# Designing a minibinder against a major tail protein

The target is a major tail protein, or possibly one domain of it.

Target sequence: MSKSTVVIADRLLCDDRDIGDYVKLTLPELKWKTDTMTGAGIGGDIDVPLYGLAEAMSCQIDLRSVSAENAALVMTPGAHKIEARFNRNAMKSDGSVIKAGTKVFMTGFSAGLSAGSVQRGSAMEGNASLSVYRYRWVEDGQELFLVDQVNQKVKVKGRDYSDALQV

Starting binder, 76 residues: SNDEGLTPDEKRQRRIRFLRAQLRFLLRLRARFERFIRIFKAKGASRESLEEVQRARRIVTGRIRRVRAKIAELEQ

A model of the two together, with the target as the first chain:
Amino acid sequence: MSKSTVVIADRLLCDDRDIGDYVKLTLPELKWKTDTMTGAGIGGDIDVPLYGLAEAMSCQIDLRSVSAENAALVMTPGAHKIEARFNRNAMKSDGSVIKAGTKVFMTGFSAGLSAGSVQRGSAMEGNASLSVYRYRWVEDGQELFLVDQVNQKVKVKGRDYSDALQV
Amino acid sequence: SNDEGLTPDEKRQRRIRFLRAQLRFLLRLRARFERFIRIFKAKGASRESLEEVQRARRIVTGRIRRVRAKIAELEQ
Repeated sequence: MSKSTVVIADRLLCDDRDIGDYVKLTLPELKWKTDTMTGAGIGGDIDVPLYGLAEAMSCQIDLRSVSAENAALVMTPGAHKIEARFNRNAMKSDGSVIKAGTKVFMTGFSAGLSAGSVQRGSAMEGNASLSVYRYRWVEDGQELFLVDQVNQKVKVKGRDYSDALQV
Repeated sequence: SNDEGLTPDEKRQRRIRFLRAQLRFLLRLRARFERFIRIFKAKGASRESLEEVQRARRIVTGRIRRVRAKIAELEQ
């Protein structure tokens, strides 16, 4: 994780309930789909980004304990709303320090639960994964991006790619 | 490469390629929702969760129809 700030606090909610016993949240990678174009002058294929069409997204929650009540909540069949909240100390160019508050919202289906491994002398680590179809990042009250694959809304840093998607 | 210098036909074909990629994605997304609806019914998901997924499937179905209609319009 390439962060330049210290995380002060974090919370992870599933359907508005604190999960509590997690170790790490792996956020979705946002990637644009590509279209392969064959160029007569080049003699080969070129992958051209289709801005606005995001690839399939997923997230993973690493758990301290698989049997935790909150882990079972994430694995309940259906769509789940995940909210991650964390704060960071950030340094401005004038040397002052501020708290940078971040909220991440994801909607997805439970896709799997791994109970981890049982091994002498090792911690048992499990994970829950979700197939994400809505992903929204809010920093200090300002939306940095939204990808909503059901409603075909895509906004990145104030630029709206949704017009290409809406017909 | 940008829109400058493209003929009207070249712009139309580029739009069709974008919409076909969108259509392929929407079809896969609907298939995923349909699979999860079957799983959720079999596993006794809550009514609210099942209704949310069914609503999402209906929205995607409507978008598939509109994208197909737009492609057909552009191919005339």

The target's site combined a strand surface around Phe109 and Tyr133, loops carrying Leu50, Leu53, Pro77 and Val150, and the chain's end from Ala164 to Val167. The binder lay across it with two helices. All structures and binding outcomes here were predicted by computer, and none was measured.

## The first helix

The mutant F25R/F40Y left the modelled interface about as good as the starting one. On the binder's first helix, Phe25 had rested against target Lys33 and Gln149. Arg25 hydrogen-bonded to the backbone of target Ala54 but brought a positive charge near Lys33, effects that may have cancelled. Further along, Tyr40 kept target Pro77 and lost Gly78. The starting design remained the current lead.

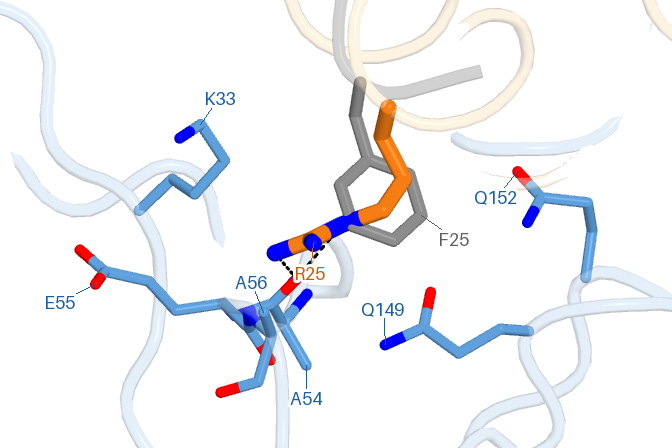
F25R, with the old side chain in gray, the new one in orange, and target residues including Lys33, Ala54 and Gln149 in blue. Dashes in these pictures mark polar contacts in a single prediction; the text counts only contacts that most of the models share.

Q22M/K43R was expected to hurt. Binder Gln22 had lain against target Leu53 and Leu165 while hydrogen-bonding to Gln152 and the Leu165 backbone. Methionine preserved the packing without the bonds, a plausible cause of the decline. Position 43, later in the same helix, had no stable target contact with either side chain.

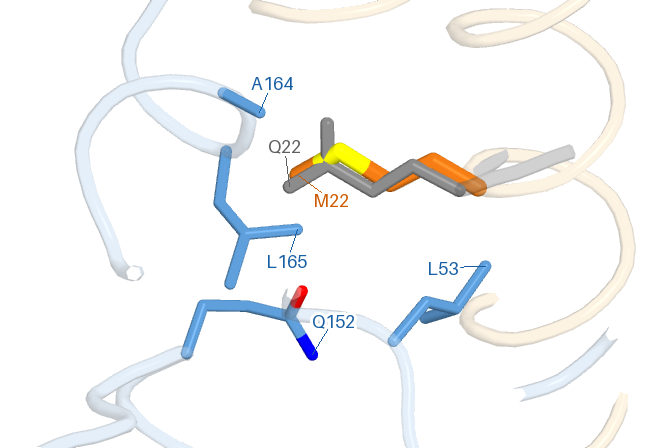
Q22M beside target Leu53, Gln152 and Leu165.

## Both helices, around Val150 and the target's chain end

With V60K, the modelled interface deteriorated sharply. Val60, on the binder's second helix, had sat against target Val150, and the mutant could not be placed reliably. A long, charged side chain probably suited this nonpolar contact poorly.

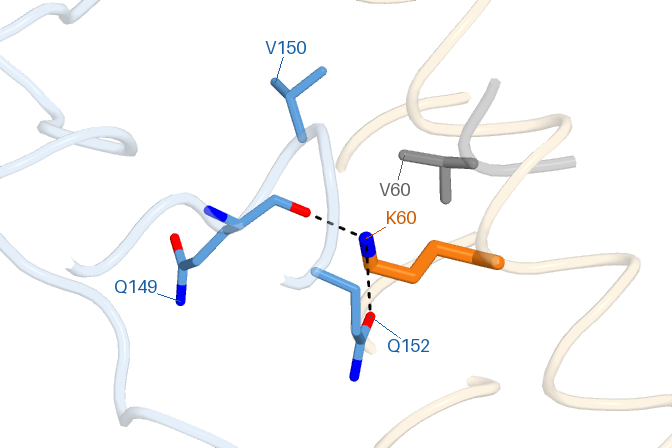
V60K near target Gln149, Val150 and Gln152.

R15I/S49H was expected to hurt badly. On the binder's first helix, Arg15 had hydrogen-bonded to the backbone of target Ala164, which isoleucine's side chain cannot do. Ser49, on the second, had only grazed target Gly78 and Ala79, where histidine may have been too bulky. No dependable binding geometry emerged to distinguish these explanations.

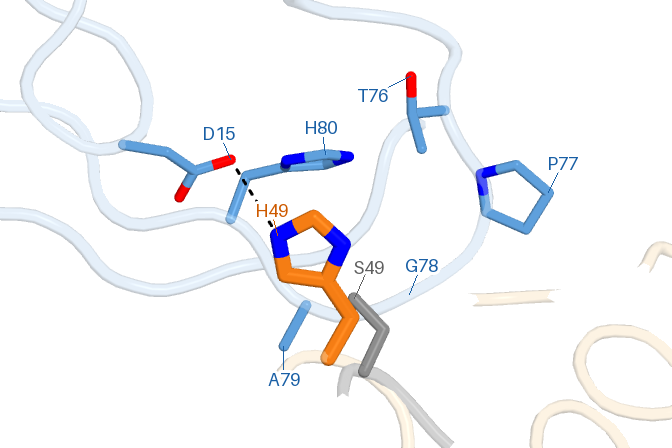
S49H beside target Pro77, Gly78 and Ala79.

For R28E/V67W, the predicted deterioration was severe. Binder Arg28, on the first helix, had been close to target Lys33, so reversing its charge looked reasonable. On the second, however, tryptophan replaced a compact valine touching target Val167. Crowding was one possibility, but the mutant's placement was uncertain and neither mutation was tested alone.

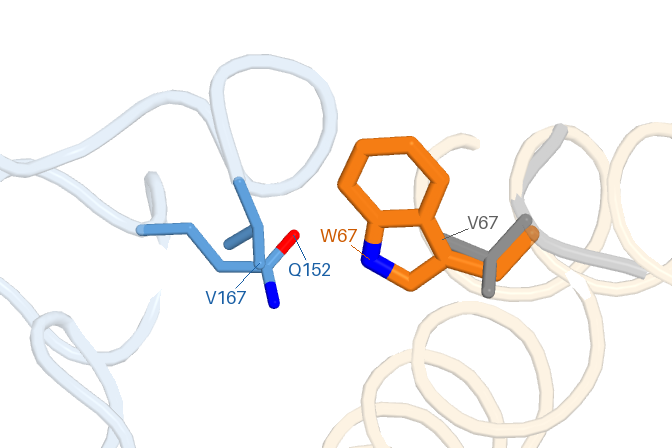
V67W with target Gln152 and Val167.

R66Y made the modelled interface much worse. Arg66, on the binder's second helix, had leaned on target Val167 and hydrogen-bonded to its backbone. The tyrosine mutant yielded no trustworthy complex, suggesting that this chain end favored a flexible, positively charged donor.

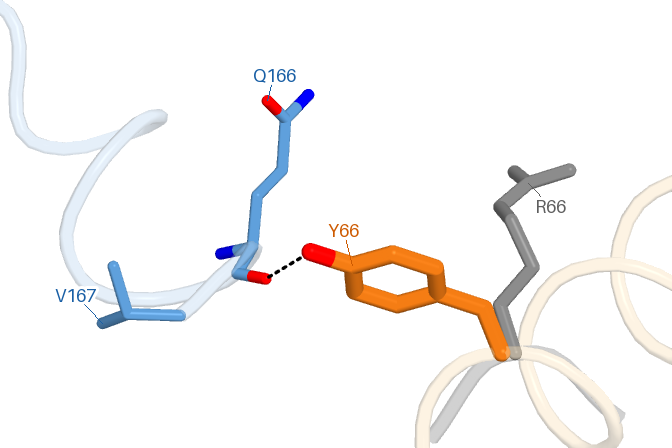
R66Y next to target Gln166 and Val167.

## The Leu50 and Val150 loops

A21I/A56N was expected to help, and it became the current lead. Ala21, on the binder's first helix, had scarcely reached target Leu50 and Leu53, whereas the larger isoleucine packed against Lys33 and Leu53. On the second helix, Asn56 kept alanine's contact with target Val150. Filling spare room at position 21 was a plausible benefit, though the credit belonged to the pair.

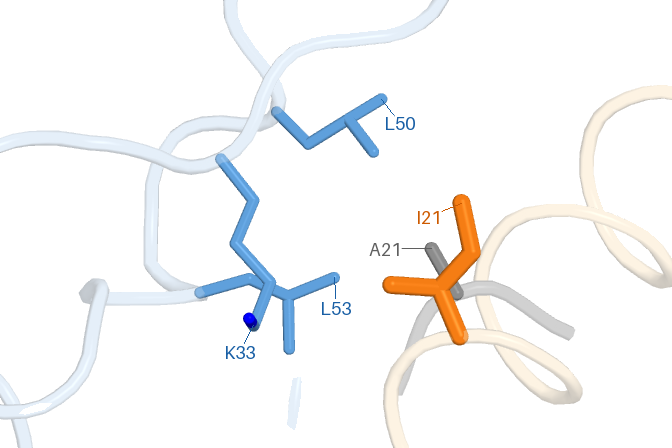
A21I among target Lys33, Leu50 and Leu53.

The modelled interface deteriorated greatly with I59F. Both side chains touched target Val150 from the binder's second helix, but elsewhere binder Phe36 and Ile39 lost target Pro77, and Phe36 also lost Gly78. The rigid ring may have shifted how the helices sat.

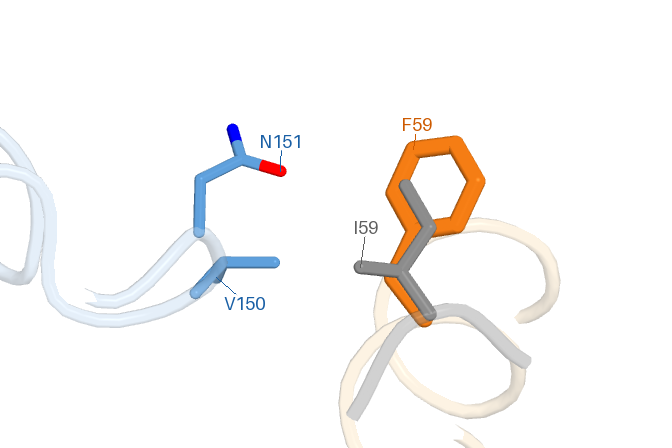
I59F beside target Val150 and Asn151.

Q22L/I59K was also expected to hurt considerably. Leucine removed the group through which binder Gln22 bonded to target Gln152 and Leu165, while lysine put a charge where binder Ile59 had met target Val150. Either could have mattered, and the mutant had no credible docked position.

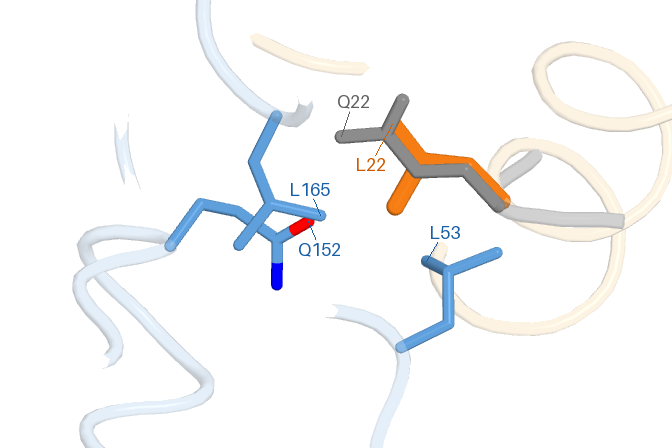
Q22L, with the mutant laid onto the earlier design's pose, near target Leu53, Gln152 and Leu165.

F18M improved the modelled interface and was carried forward into the current lead. On the binder's first helix, Phe18 had touched target Leu50, Leu53, Ala164 and Leu165, while methionine kept only Leu50. Elsewhere, binder Phe25 gained target Leu53 as Ile21 lost it, and binder Phe36 moved from target Pro77 and Gly78 to Ser110 and Ala111. The flexible side chain perhaps let the whole helix settle better, despite making less contact itself.

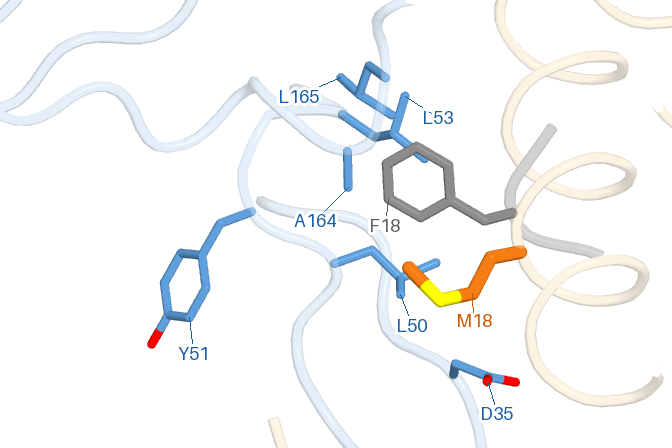
F18M with target Leu50, Leu53, Ala164 and Leu165.

## The Phe109 surface and the length of the first helix

R32N/K43F caused a large deterioration in the modelled interface. In the current lead's first helix, Arg32 touched target Ala56 and hydrogen-bonded to Ser131; the shorter asparagine held neither. Binder Lys43 by now bonded to the backbone of target Ala111, and phenylalanine kept only its packing against Pro77. Binder Phe36 also lost target Ser110, Ala111 and Ser131. Both long donors may have been holding the helix in place.

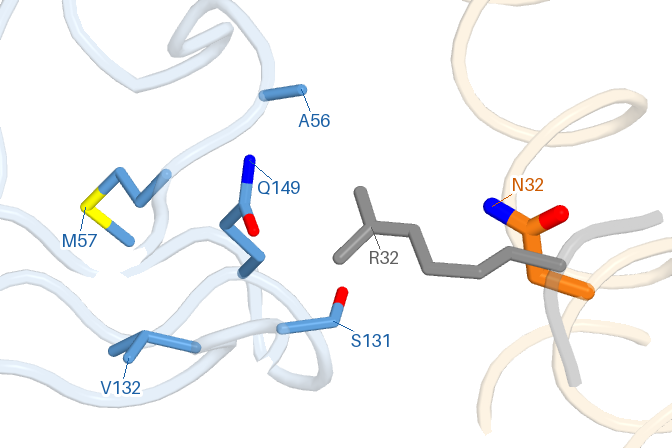
R32N near target Ala56, Ser131 and Gln149.

M18F/S46D was expected to do substantial harm. Restoring binder Phe18 recovered target Leu53, Ala164 and Leu165, but binder Phe36 lost Ser110 and Ala111, undoing the earlier shift. Position 46, in the loop between the binder's helices, had no lasting target contact as serine or aspartate, so its share was unclear.

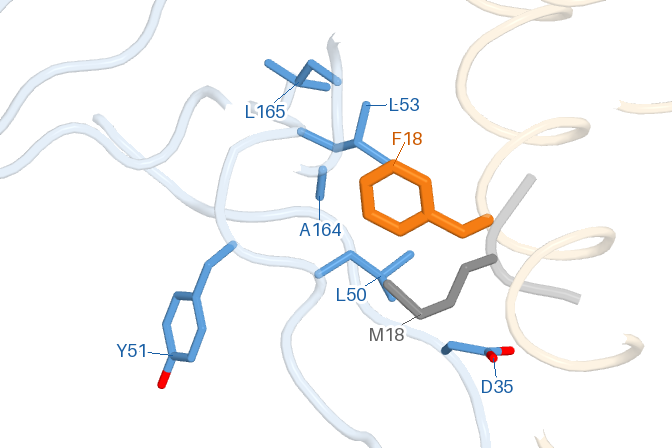
M18F with target Leu50, Leu53, Ala164 and Leu165.

With V53A, the modelled interface deteriorated. Val53, on the binder's second helix, had packed against target Phe109, and alanine was apparently too short to reach the ring. Binder Phe36 again lost target Ser110, Ala111 and Ser131.

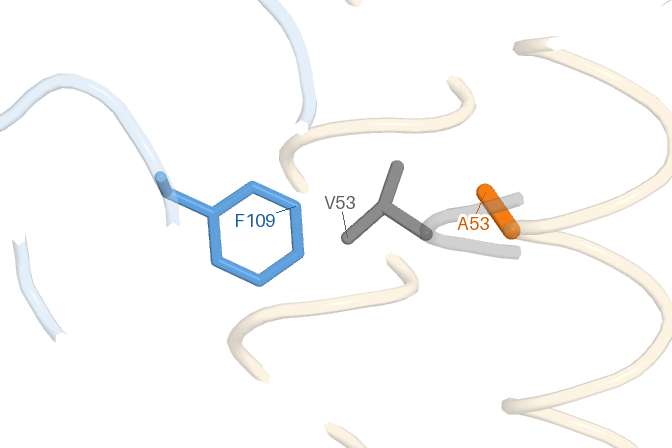
V53A facing target Phe109.

M18F/Q22L was expected to hurt heavily. Binder Phe18 regained target Ala164 and Leu165, but binder Leu22 touched only Leu165, without glutamine's hydrogen bonds. A new bond from binder Arg63 to target Gln152 evidently did not compensate.

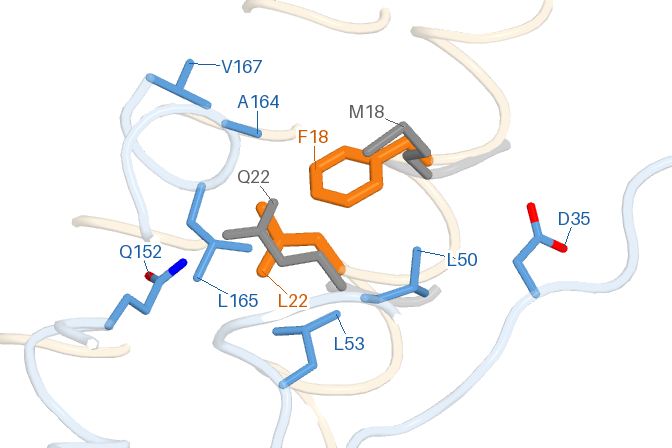
M18F/Q22L near target Leu50, Leu53, Gln152 and Leu165.

Q22L alone made the modelled interface far worse. Leucine kept target Leu53 but lost Leu165 and the hydrogen bonds, while binder Leu26 came away from target Gln152. This isolated the mutation and, in agreement with the methionine mutant, suggested that position 22 needed its polar amide.

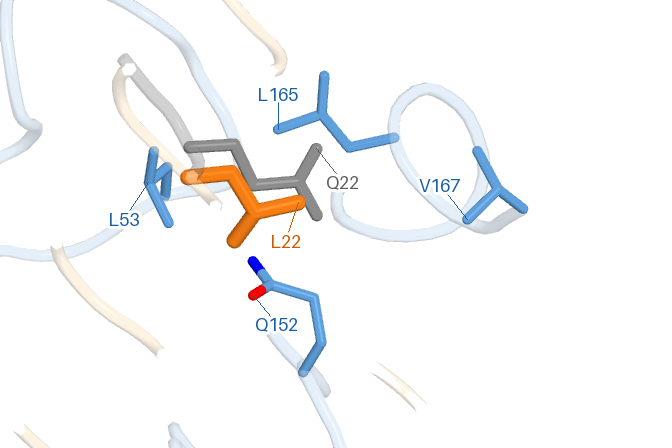
Q22L beside target Leu53, Gln152 and Leu165.

## The loop between the binder's helices

S46D on its own was expected to hurt severely. Neither side chain engaged the target consistently, although binder Phe36 lost target Ser110, Ala111 and Ser131. Direct contacts did not explain the result; aspartate might have altered the loop and hence the alignment of the helices.

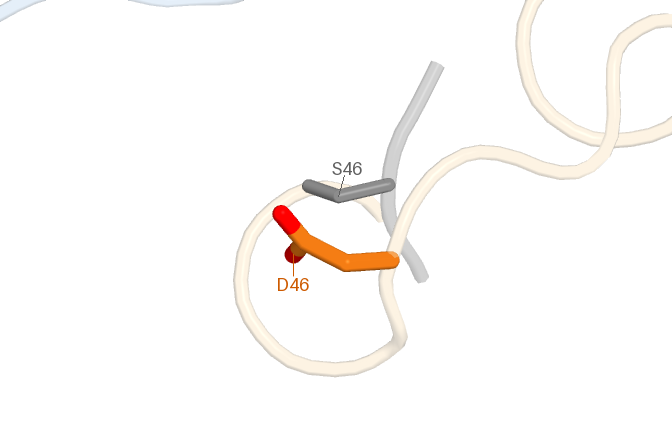
S46D, with no target residue close enough to be drawn.

## What this target wants from a binder

The best design overall carried F18M/A21I/A56N. Its interface was predicted with confidence and was much better than the starting one.

Final sequence: SNDEGLTPDEKRQRRIRMLRIQLRFLLRLRARFERFIRIFKAKGASRESLEEVQRNRRIVTGRIRRVRAKIAELEQ

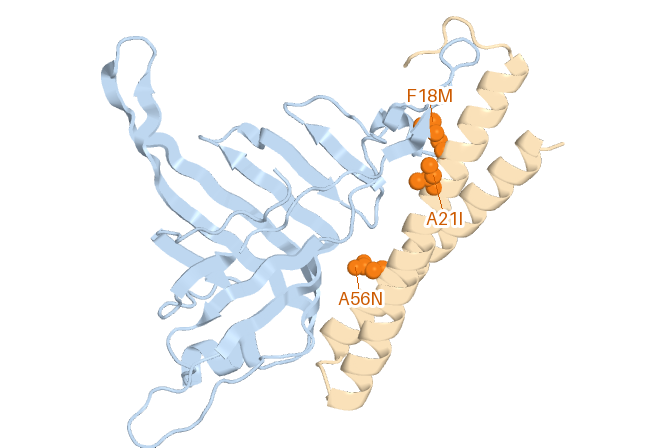
The whole final complex, with the target in pale blue, the binder in pale orange and the side chains that differ from the start as orange spheres.

The predictions favored a nonpolar core with compact side chains on the binder's second helix: Val53 against target Phe109, and Ile59 and Val60 against target Val150. On the first helix, binder Phe33, Phe36 and Phe40 also met Phe109, though Phe33 and Phe36 were never varied. Near target Leu50, flexible Met18 was preferred to phenylalanine. Binder Ile21 was favored together with Asn56, which in the final model hydrogen-bonded to target Tyr133.

Around that core, the predictions favored hydrogen-bonding side chains, most clearly binder Gln22 for target Gln152 and Leu165, and binder Arg66 for the backbone of target Val167. Binder Arg15, Arg32 and Lys43 also looked worth keeping, although they were changed only in double mutants.

The changes to avoid, by these predictions, were a nonpolar residue at binder position 22, alanine at 53, an aromatic ring at 59 or 66, lysine at 60, and aspartate in place of the loop's Ser46.